Substitutions in a minibinder against Desulfosporosinus dUTP diphosphatase

The binder covered a largely hydrophobic stretch of strands and loops on the dUTP diphosphatase of Desulfosporosinus, with polar groups along its edges. All structures were computed, and every verdict on binding is a prediction from the modelled interface, not a measurement.

Target sequence: MLEIDLPIKLPDSSLGFPFNKRPGQDAGYDLLSLTDKILWPFQKIKIPVNIQAIIPRGYFGRVTGRSGLSSQGIFIIPGTVDSGYTGIWQAITINLSFWPKRVKAGDRIAQMIMIPFAKVNFIPVDELPSTDRGDKGFMSSGV

Starting binder, 78 residues: QSAIERIMRQLAGSSPEVQELLRLRRKVREYYLNLQLYRAGPDGLTVPPVAPPEPEAEVEAAVRRMRRILRRLLRRAQ

Predicted starting complex, target first:
């Protein structure tokens, strides 16, 4: 299992750290709301969460939704936090239910996943070799 | 809360506006759900979902239209 150290700062030290319920099994760490908010039906807002971090190079932070909230109609528009960003993280949240959703400071409104990525060196070629896959699959534009 | 109960009664109807609102909600909900999904790849790395085909601007326009329809339904329920 890949393991990294993530230096973090808690904007509100009275709230807890990012956490997961099943260490080693769950990829995501719950993020806590810094504020009280009401999400009206079909409203999209940014909700600050209780983390600032120094993300190591070669990684980015993915802020995404929690399944429990998605089942209630509350979705996170996934965001990317680059290694150079030291500000307070934001959860872009949309309420697609017909009921107002009350969010309280300390509520688990999103999760973060730490994701490695590759540096890409582009090498132009005149033609691409044939593969078993060819141009099938990934772009689901069929007939 | 009283406004929410009026909305729920409107949604129980089958008006064209209600049908359009429900269609848009289903489409937007599926879009954001797909953006949240993660899958393990063959090498055990986390693979993000395939990008949905709709441009983000179209989804945001759909949400704005949903809000407009909702406002009209609320006014008619008064």

At the start, the binder's first helix lay against target Phe98 and Trp99. Its second helix ran from target Phe42 and Phe98 across Leu96, Ile94 and Phe75 toward Pro78, Ser70 and Arg62. Its third helix met target Phe42, Lys44 and Ile94. Each round applied one or more substitutions to the best design so far and was judged against it.

Round 1 made Arg29Trp, in the second helix, and gave a better predicted binder. The arginine had packed on target Phe75 and Leu96; the tryptophan kept both and also reached Gly73. A broad aromatic ring probably suited this nonpolar patch better than a flexible, charged side chain. The first helix also adjusted, with binder Gln1 gaining target Trp99, and Ile4 and Glu5 gaining target Phe98 as Leu11 lost it. Trp29 was carried forward.

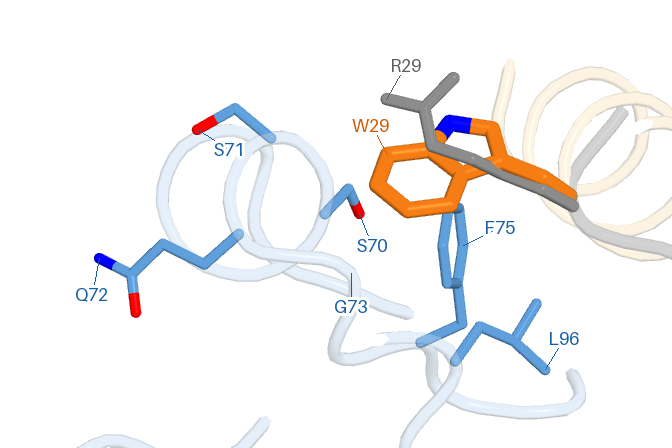
Arg29Trp near target Gly73, Phe75 and Leu96, with the old side chain gray, the new one orange and target residues blue. These views use one predicted model apiece and draw its polar contacts as dashes; the text counts only contacts that most of the models share.

In round 2, Ile7Arg, Thr46Gly and Leu70Phe were together predicted to be helpful. Binder position 7 had no steady target contact before or after, and Gly46 gave up only a faint touch on target Ile113 and Ile115. In the third helix, Leu70 had packed on target Phe42 alone, whereas Phe70 also met Pro41 and Phe98. A ring settling among other rings was the likeliest source of the gain, though it was not tested alone. All three substitutions were kept.

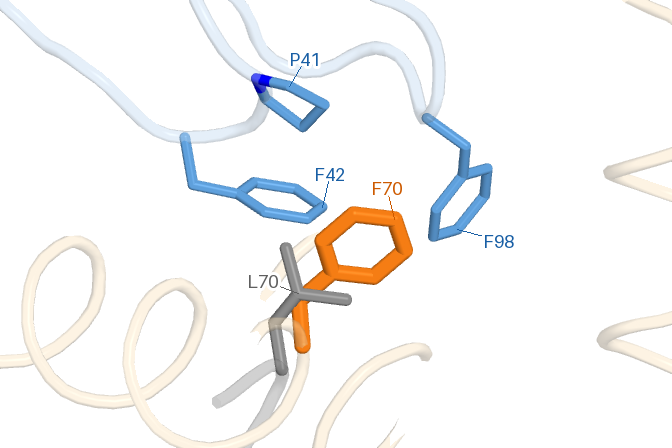
Leu70Phe beside target Pro41, Phe42 and Phe98.

Round 3 paired Gln1Val with Leu35Asn, and the result was a poorer predicted binder. Val1 lost the contact with target Trp99. Near the end of the second helix, Leu35 had packed on target Pro78, but the asparagine only grazed Pro78 and Arg62. Binder Leu21 and Leu22 also lost target Phe98. A short polar amide was plausibly a weak partner for the proline ring, although the two substitutions could not be separated. Neither was kept.

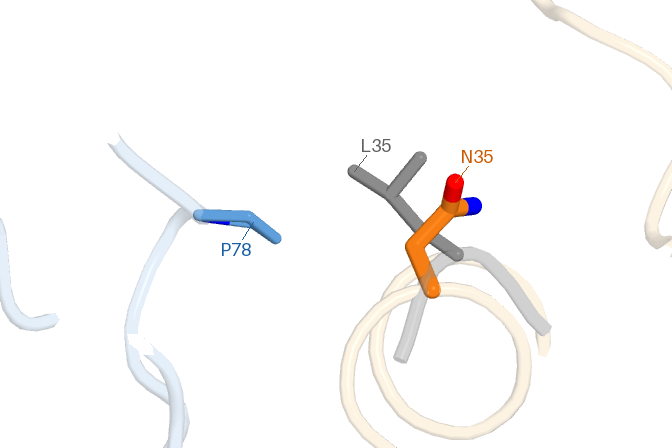
Leu35Asn next to target Pro78.

Round 4 tried Arg39Leu, in the binder's first strand, which was predicted to be neutral. The arginine had made no lasting target contact, while the leucine packed on target Arg62 and Pro78. Extra packing at this edge of the site apparently counted for little, and Arg39 stayed.

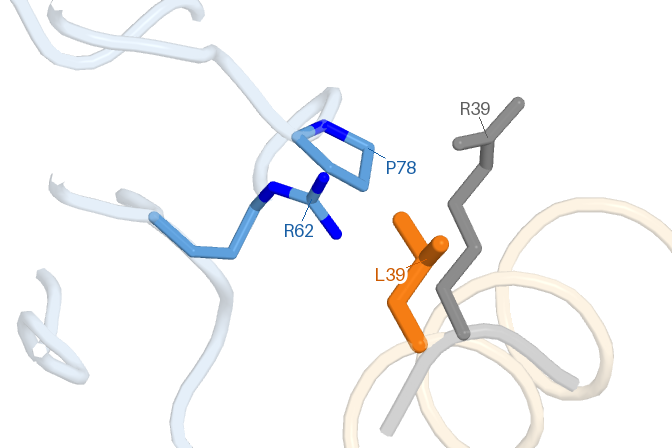
Arg39Leu with target Arg62 and Pro78.

Glu60Asp, the substitution of round 5, was predicted to be harmless. Both acids formed a salt bridge from the third helix to target Lys44, suggesting that the lysine was flexible enough to meet a shorter partner. Binder Gln1 lost its packing on target Trp99 at no evident cost. With nothing gained, Glu60 was retained.

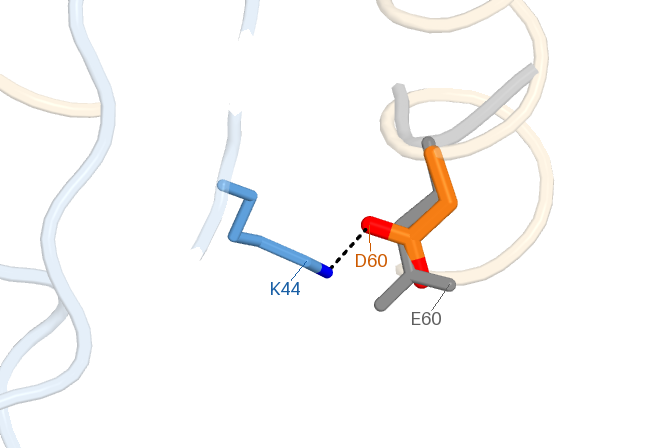
Glu60Asp opposite target Lys44.

Round 6 introduced Leu21Phe and Leu45Phe, a pair predicted to be severely harmful. Leu21, in the second helix, had packed on target Phe42 and Phe98, while Leu45, in the second strand, had no steady contact. The variant could not be placed on the target with confidence, so there were no new contacts to interpret. The larger ring at position 21 may have crowded the interface, or either ring may have disturbed the binder's fold. Both were discarded.

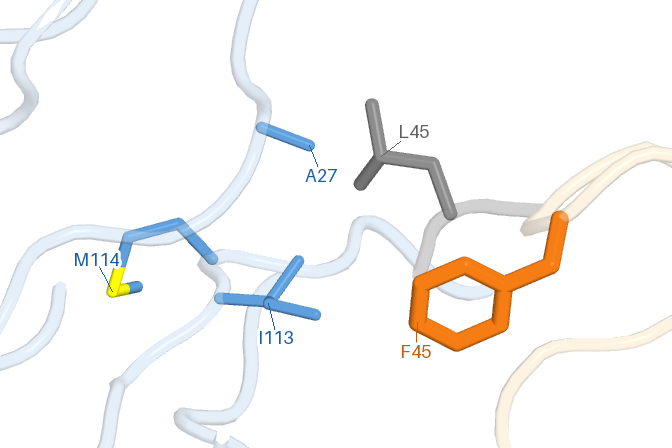
Leu45Phe, with the variant laid onto the earlier design's pose, near target Ala27, Ile113 and Met114.

Round 7 combined Tyr32Leu and Val63Leu and was predicted to be beneficial. In the second helix, Leu32 kept the tyrosine's packing on target Phe75 and Ile94 but let go of Ile77. In the third, Val63 had reached only target Ile94, whereas the longer leucine added Phe42 and Lys44. Binder Leu21 lost target Phe98. Since both substituted positions met Ile94, shrinking one and lengthening the other may have improved their joint fit. Both leucines entered the best design so far.

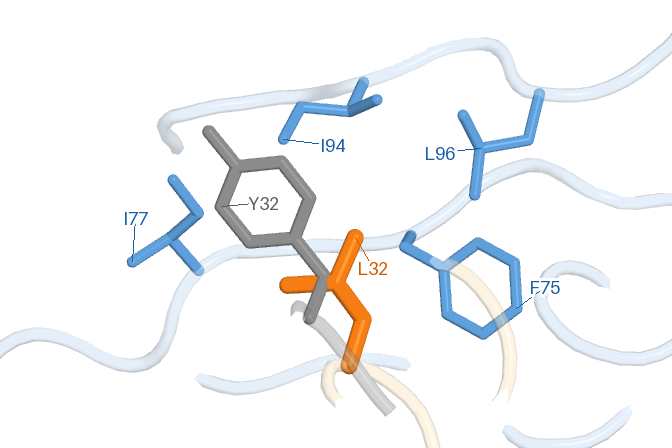
Tyr32Leu among target Phe75, Ile77, Ile94 and Leu96.

Round 8 made Gln1Asp, with a neutral predicted effect. By then the glutamine at the binder's N-terminus only brushed target Ser97 and Trp99, and the aspartate brushed Trp99 alone. So loose a contact probably left little to gain or lose, and the substitution was not adopted.

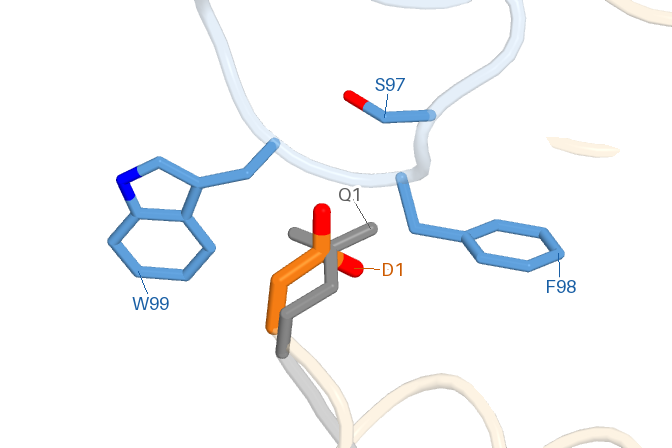
Gln1Asp near target Ser97, Phe98 and Trp99.

In round 9, Glu5Val, Arg25Trp and Phe70His produced a far poorer predicted binder. Val5 lost the glutamate's packing on target Phe98, and the smaller, more polar His70 lost Phe98 too, while holding Pro41 and Phe42. In the second helix, Trp25 kept the arginine's contact with target Phe98 and a hydrogen bond to the Leu96 backbone, but traded packing on Phe42 for Leu96. Binder Leu63 lost target Lys44. New contacts from binder Leu21 to target Phe98 and from Met66 to target Leu96 did not compensate. Disrupted packing around the target's two phenylalanines was a reasonable explanation, with no single substitution clearly to blame. All were dropped.

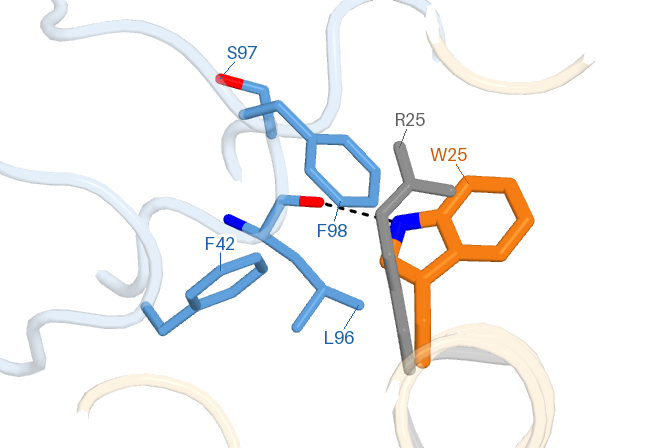
Arg25Trp beside target Phe42, Leu96, Ser97 and Phe98.

Round 10 brought Ile4Met, Gly13Lys, Leu45Lys and Val59Leu, which as a set were predicted to be helpful. Met4 packed on target Phe98 and Trp99 just as the isoleucine had. Binder positions 13 and 45 stayed clear of the target, and Leu59 added a faint touch on target Ile77 to the valine's equally faint one on Ile94. These contacts did not explain the gain. Methionine may have moulded better to the rings, or replacing a helical glycine may have steadied the binder. All four were carried forward.

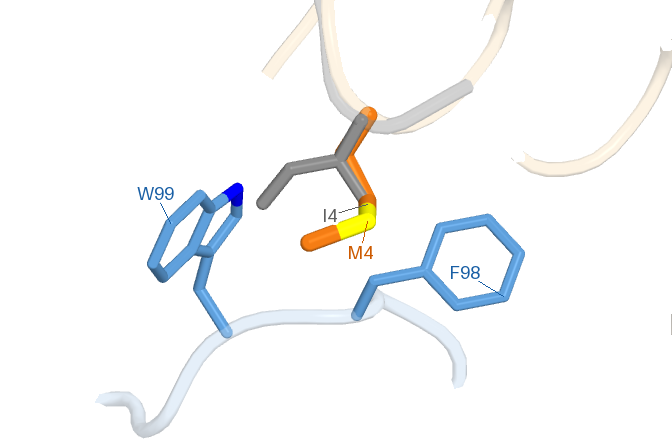
Ile4Met against target Phe98 and Trp99.

Round 11 tested Glu5Gln, Glu56Gln, Leu63Arg and Met66Gln; the combination was predicted to be deleterious. The binder took a different pose. Gln5 lost target Phe98, and position 56 remained out of contact. Arg63 kept target Phe42 but lost Lys44 and Ile94, perhaps because a positive charge sat badly between a lysine and a hydrophobic side chain. Gln66 added target Pro41 and Phe98 to the methionine's contact with Phe42 and hydrogen-bonded to the Phe98 backbone. Those additions did not offset the other changes, and the set was rejected.

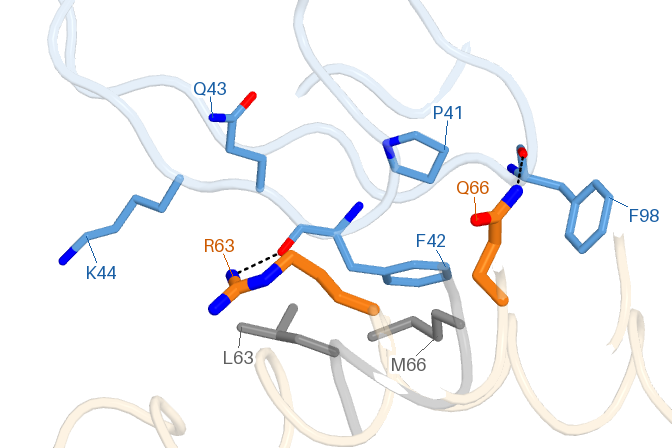
Leu63Arg and Met66Gln, with the old binder laid onto the new pose, near target Pro41, Phe42, Lys44 and Phe98.

Round 12 made Trp29Arg, Leu32Tyr and Leu63Val, restoring the starting residues, and was predicted to be strongly deleterious. Arg29 lost target Gly73, and Val63 lost Phe42 and Lys44, keeping only Ile94. Tyr32 regained target Ile77 and binder Leu22 packed on target Phe98, but these did not make up the difference. The result agreed with rounds 1 and 7, so Trp29, Leu32 and Leu63 remained.

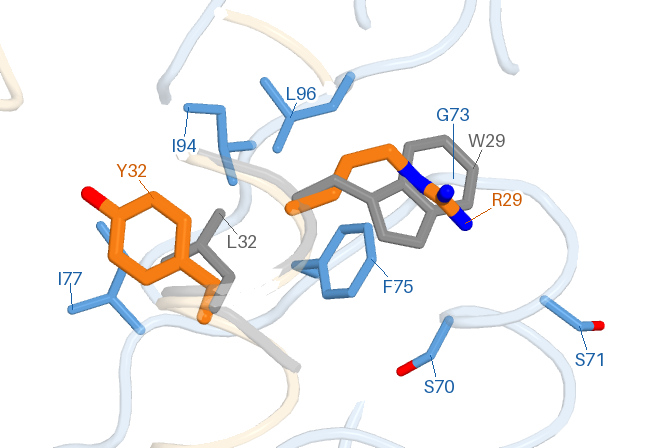
Trp29Arg and Leu32Tyr with target Gly73, Phe75, Ile77, Ile94 and Leu96.

Gln1Asp, Glu17Asp and Glu30Ala made up round 13 and were predicted to be harmless. Asp1 skimmed target Trp99 as the glutamine had. Positions 17 and 30, both in the second helix, had no steady target contact in either form, which probably explained their tolerance. The best design so far was unchanged.

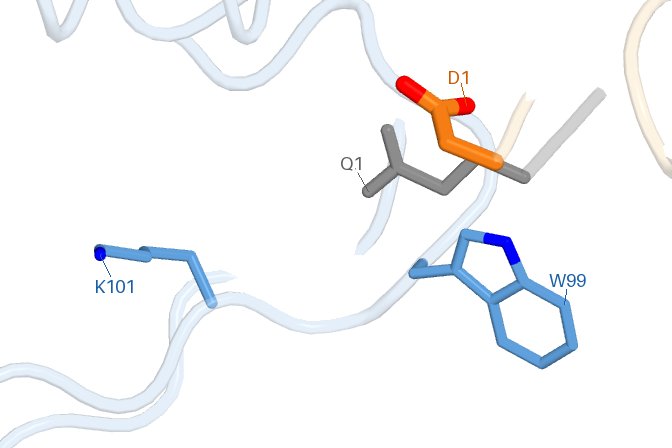
Gln1Asp near target Trp99 and Lys101.

For round 14, Val28Ala, Ala40Met and Glu60Asp left predicted binding about where it was. Ala28 still packed on target Leu96, suggesting that a methyl group sufficed at this spot on the second helix. Met40, like the alanine before it, stayed off the target, and Asp60 again preserved the salt bridge to target Lys44. None was adopted.

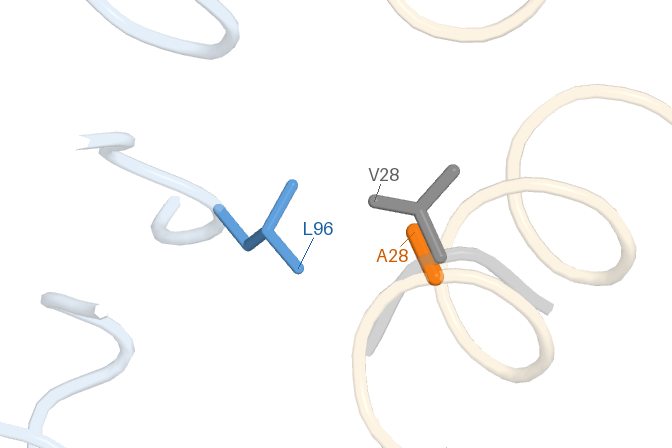
Val28Ala against target Leu96.

Round 15 applied Gln1Met, Gln36Lys, Leu63Ile and Phe70Met, yielding a much poorer predicted binder. Gln36, at the end of the second helix, had packed on target Gly65 and Pro78 and hydrogen-bonded to target Ser70 and the Ile76 backbone. The lysine lost all of this and met only target Ser67; unlike an amide, its side chain cannot both donate and accept hydrogen bonds. Ile63 lost target Phe42, Met70 lost target Phe98, and Met1 no longer brushed target Trp99.

The pose shifted as well. Binder Leu32 lost target Ile94, Leu33 lost target Phe75, and Arg67 lost its hydrogen bond to the target's Phe42 backbone. Binder Leu22 and Arg67 did gain packing on target Phe98 and Gln43, respectively. The damage could not be assigned to one substitution, and all four were set aside.

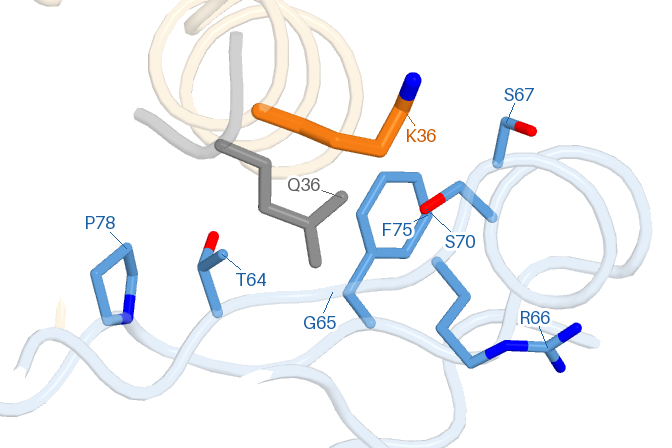
Gln36Lys near target Gly65, Ser67, Ser70 and Pro78.

Round 16 joined Gln1Asp to Arg39Ala and was predicted to be neutral. Asp1 lost the slight contact with target Trp99. Where the arginine had made no steady contact, Ala39 packed on target Arg62 and Pro78 and hydrogen-bonded to Arg62 through its own backbone. As in round 4, new contacts at this edge brought no predicted advantage, and neither substitution was kept.

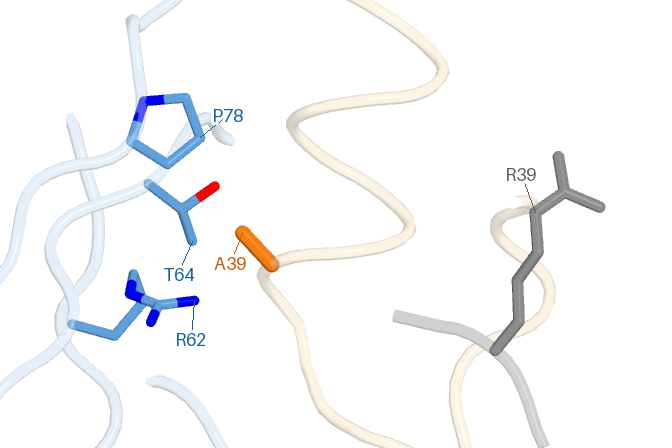
Arg39Ala, with the old binder laid onto the new pose, beside target Arg62, Thr64 and Pro78.

In round 17, Leu22Trp with Phe70Val was predicted to be harmful. Trp22 packed on target Phe98, which the leucine had only grazed, and binder Gln36 gained a backbone hydrogen bond to target Thr64. Val70, however, reached only target Phe42, losing Pro41 and Phe98. The small side chain probably left that aromatic corner underfilled, though a cost from the tryptophan could not be excluded. The pair was not retained.

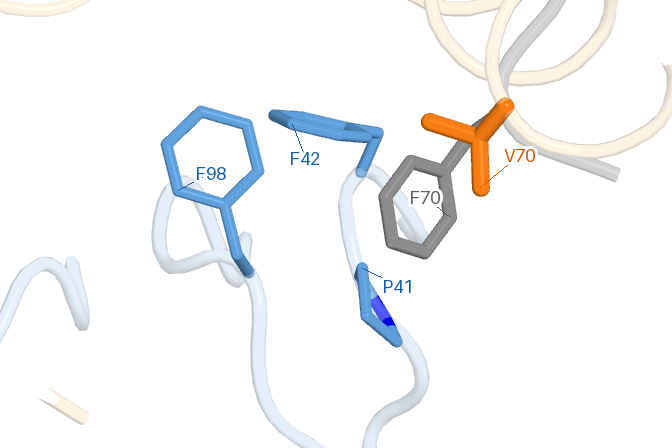
Phe70Val beside target Pro41, Phe42 and Phe98.

The best design overall came from round 10. It was a far better predicted binder than the start, with a confidently modelled interface, and carried Ile4Met, Ile7Arg, Gly13Lys, Arg29Trp, Tyr32Leu, Leu45Lys, Thr46Gly, Val59Leu, Val63Leu and Leu70Phe.

Final binder: QSAMERRMRQLAKSSPEVQELLRLRRKVWEYLLNLQLYRAGPDGKGVPPVAPPEPEAELEAALRRMRRIFRRLLRRAQ

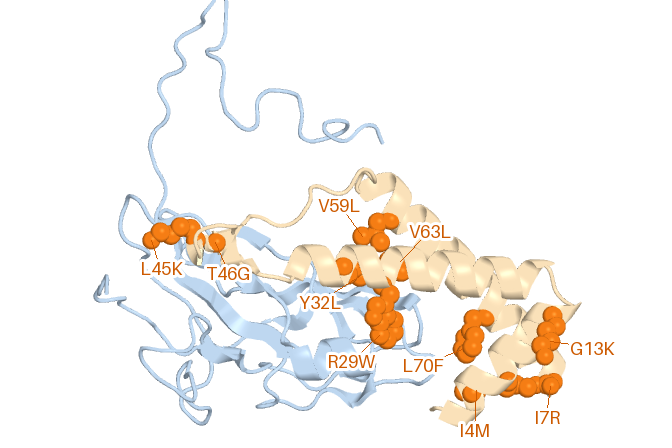
The final complex, with the target pale blue, the binder pale orange and side chains that differ from the start as orange spheres.

The predictions favored well-fitted hydrophobic side chains on the binder's second and third helices. Tryptophan at position 29, over target Gly73, Phe75 and Leu96, was the only gain isolated by a single substitution. Phenylalanine at 70 spanned target Pro41, Phe42 and Phe98; leucine, histidine, methionine and valine all missed Phe98 and belonged to poorer predicted binders, always alongside other changes. Leucines were favored as a pair at 32 and 63 around target Ile94, and only leucine at 63 reached Phe42, Lys44 and Ile94 together. Binder Met4, Glu5 and Met8 covered target Phe98, and Leu35 covered Pro78.

Around that core, the favored design used Gln36 for hydrogen bonds to target Ser70 and the Ile76 backbone, Arg25 and Arg67 for the backbones of target Leu96 and Phe42, and an acid at 60 for target Lys44, where either glutamate or aspartate served. Binder positions 1, 17, 28, 30, 39 and 40 tolerated change without predicted benefit. On the evidence of combined substitutions, the predictions argued against losing the aromatic rings at 29 and 70, placing positive charge at 36 or 63, making 35 polar, or adding bulky rings at 21 or 25.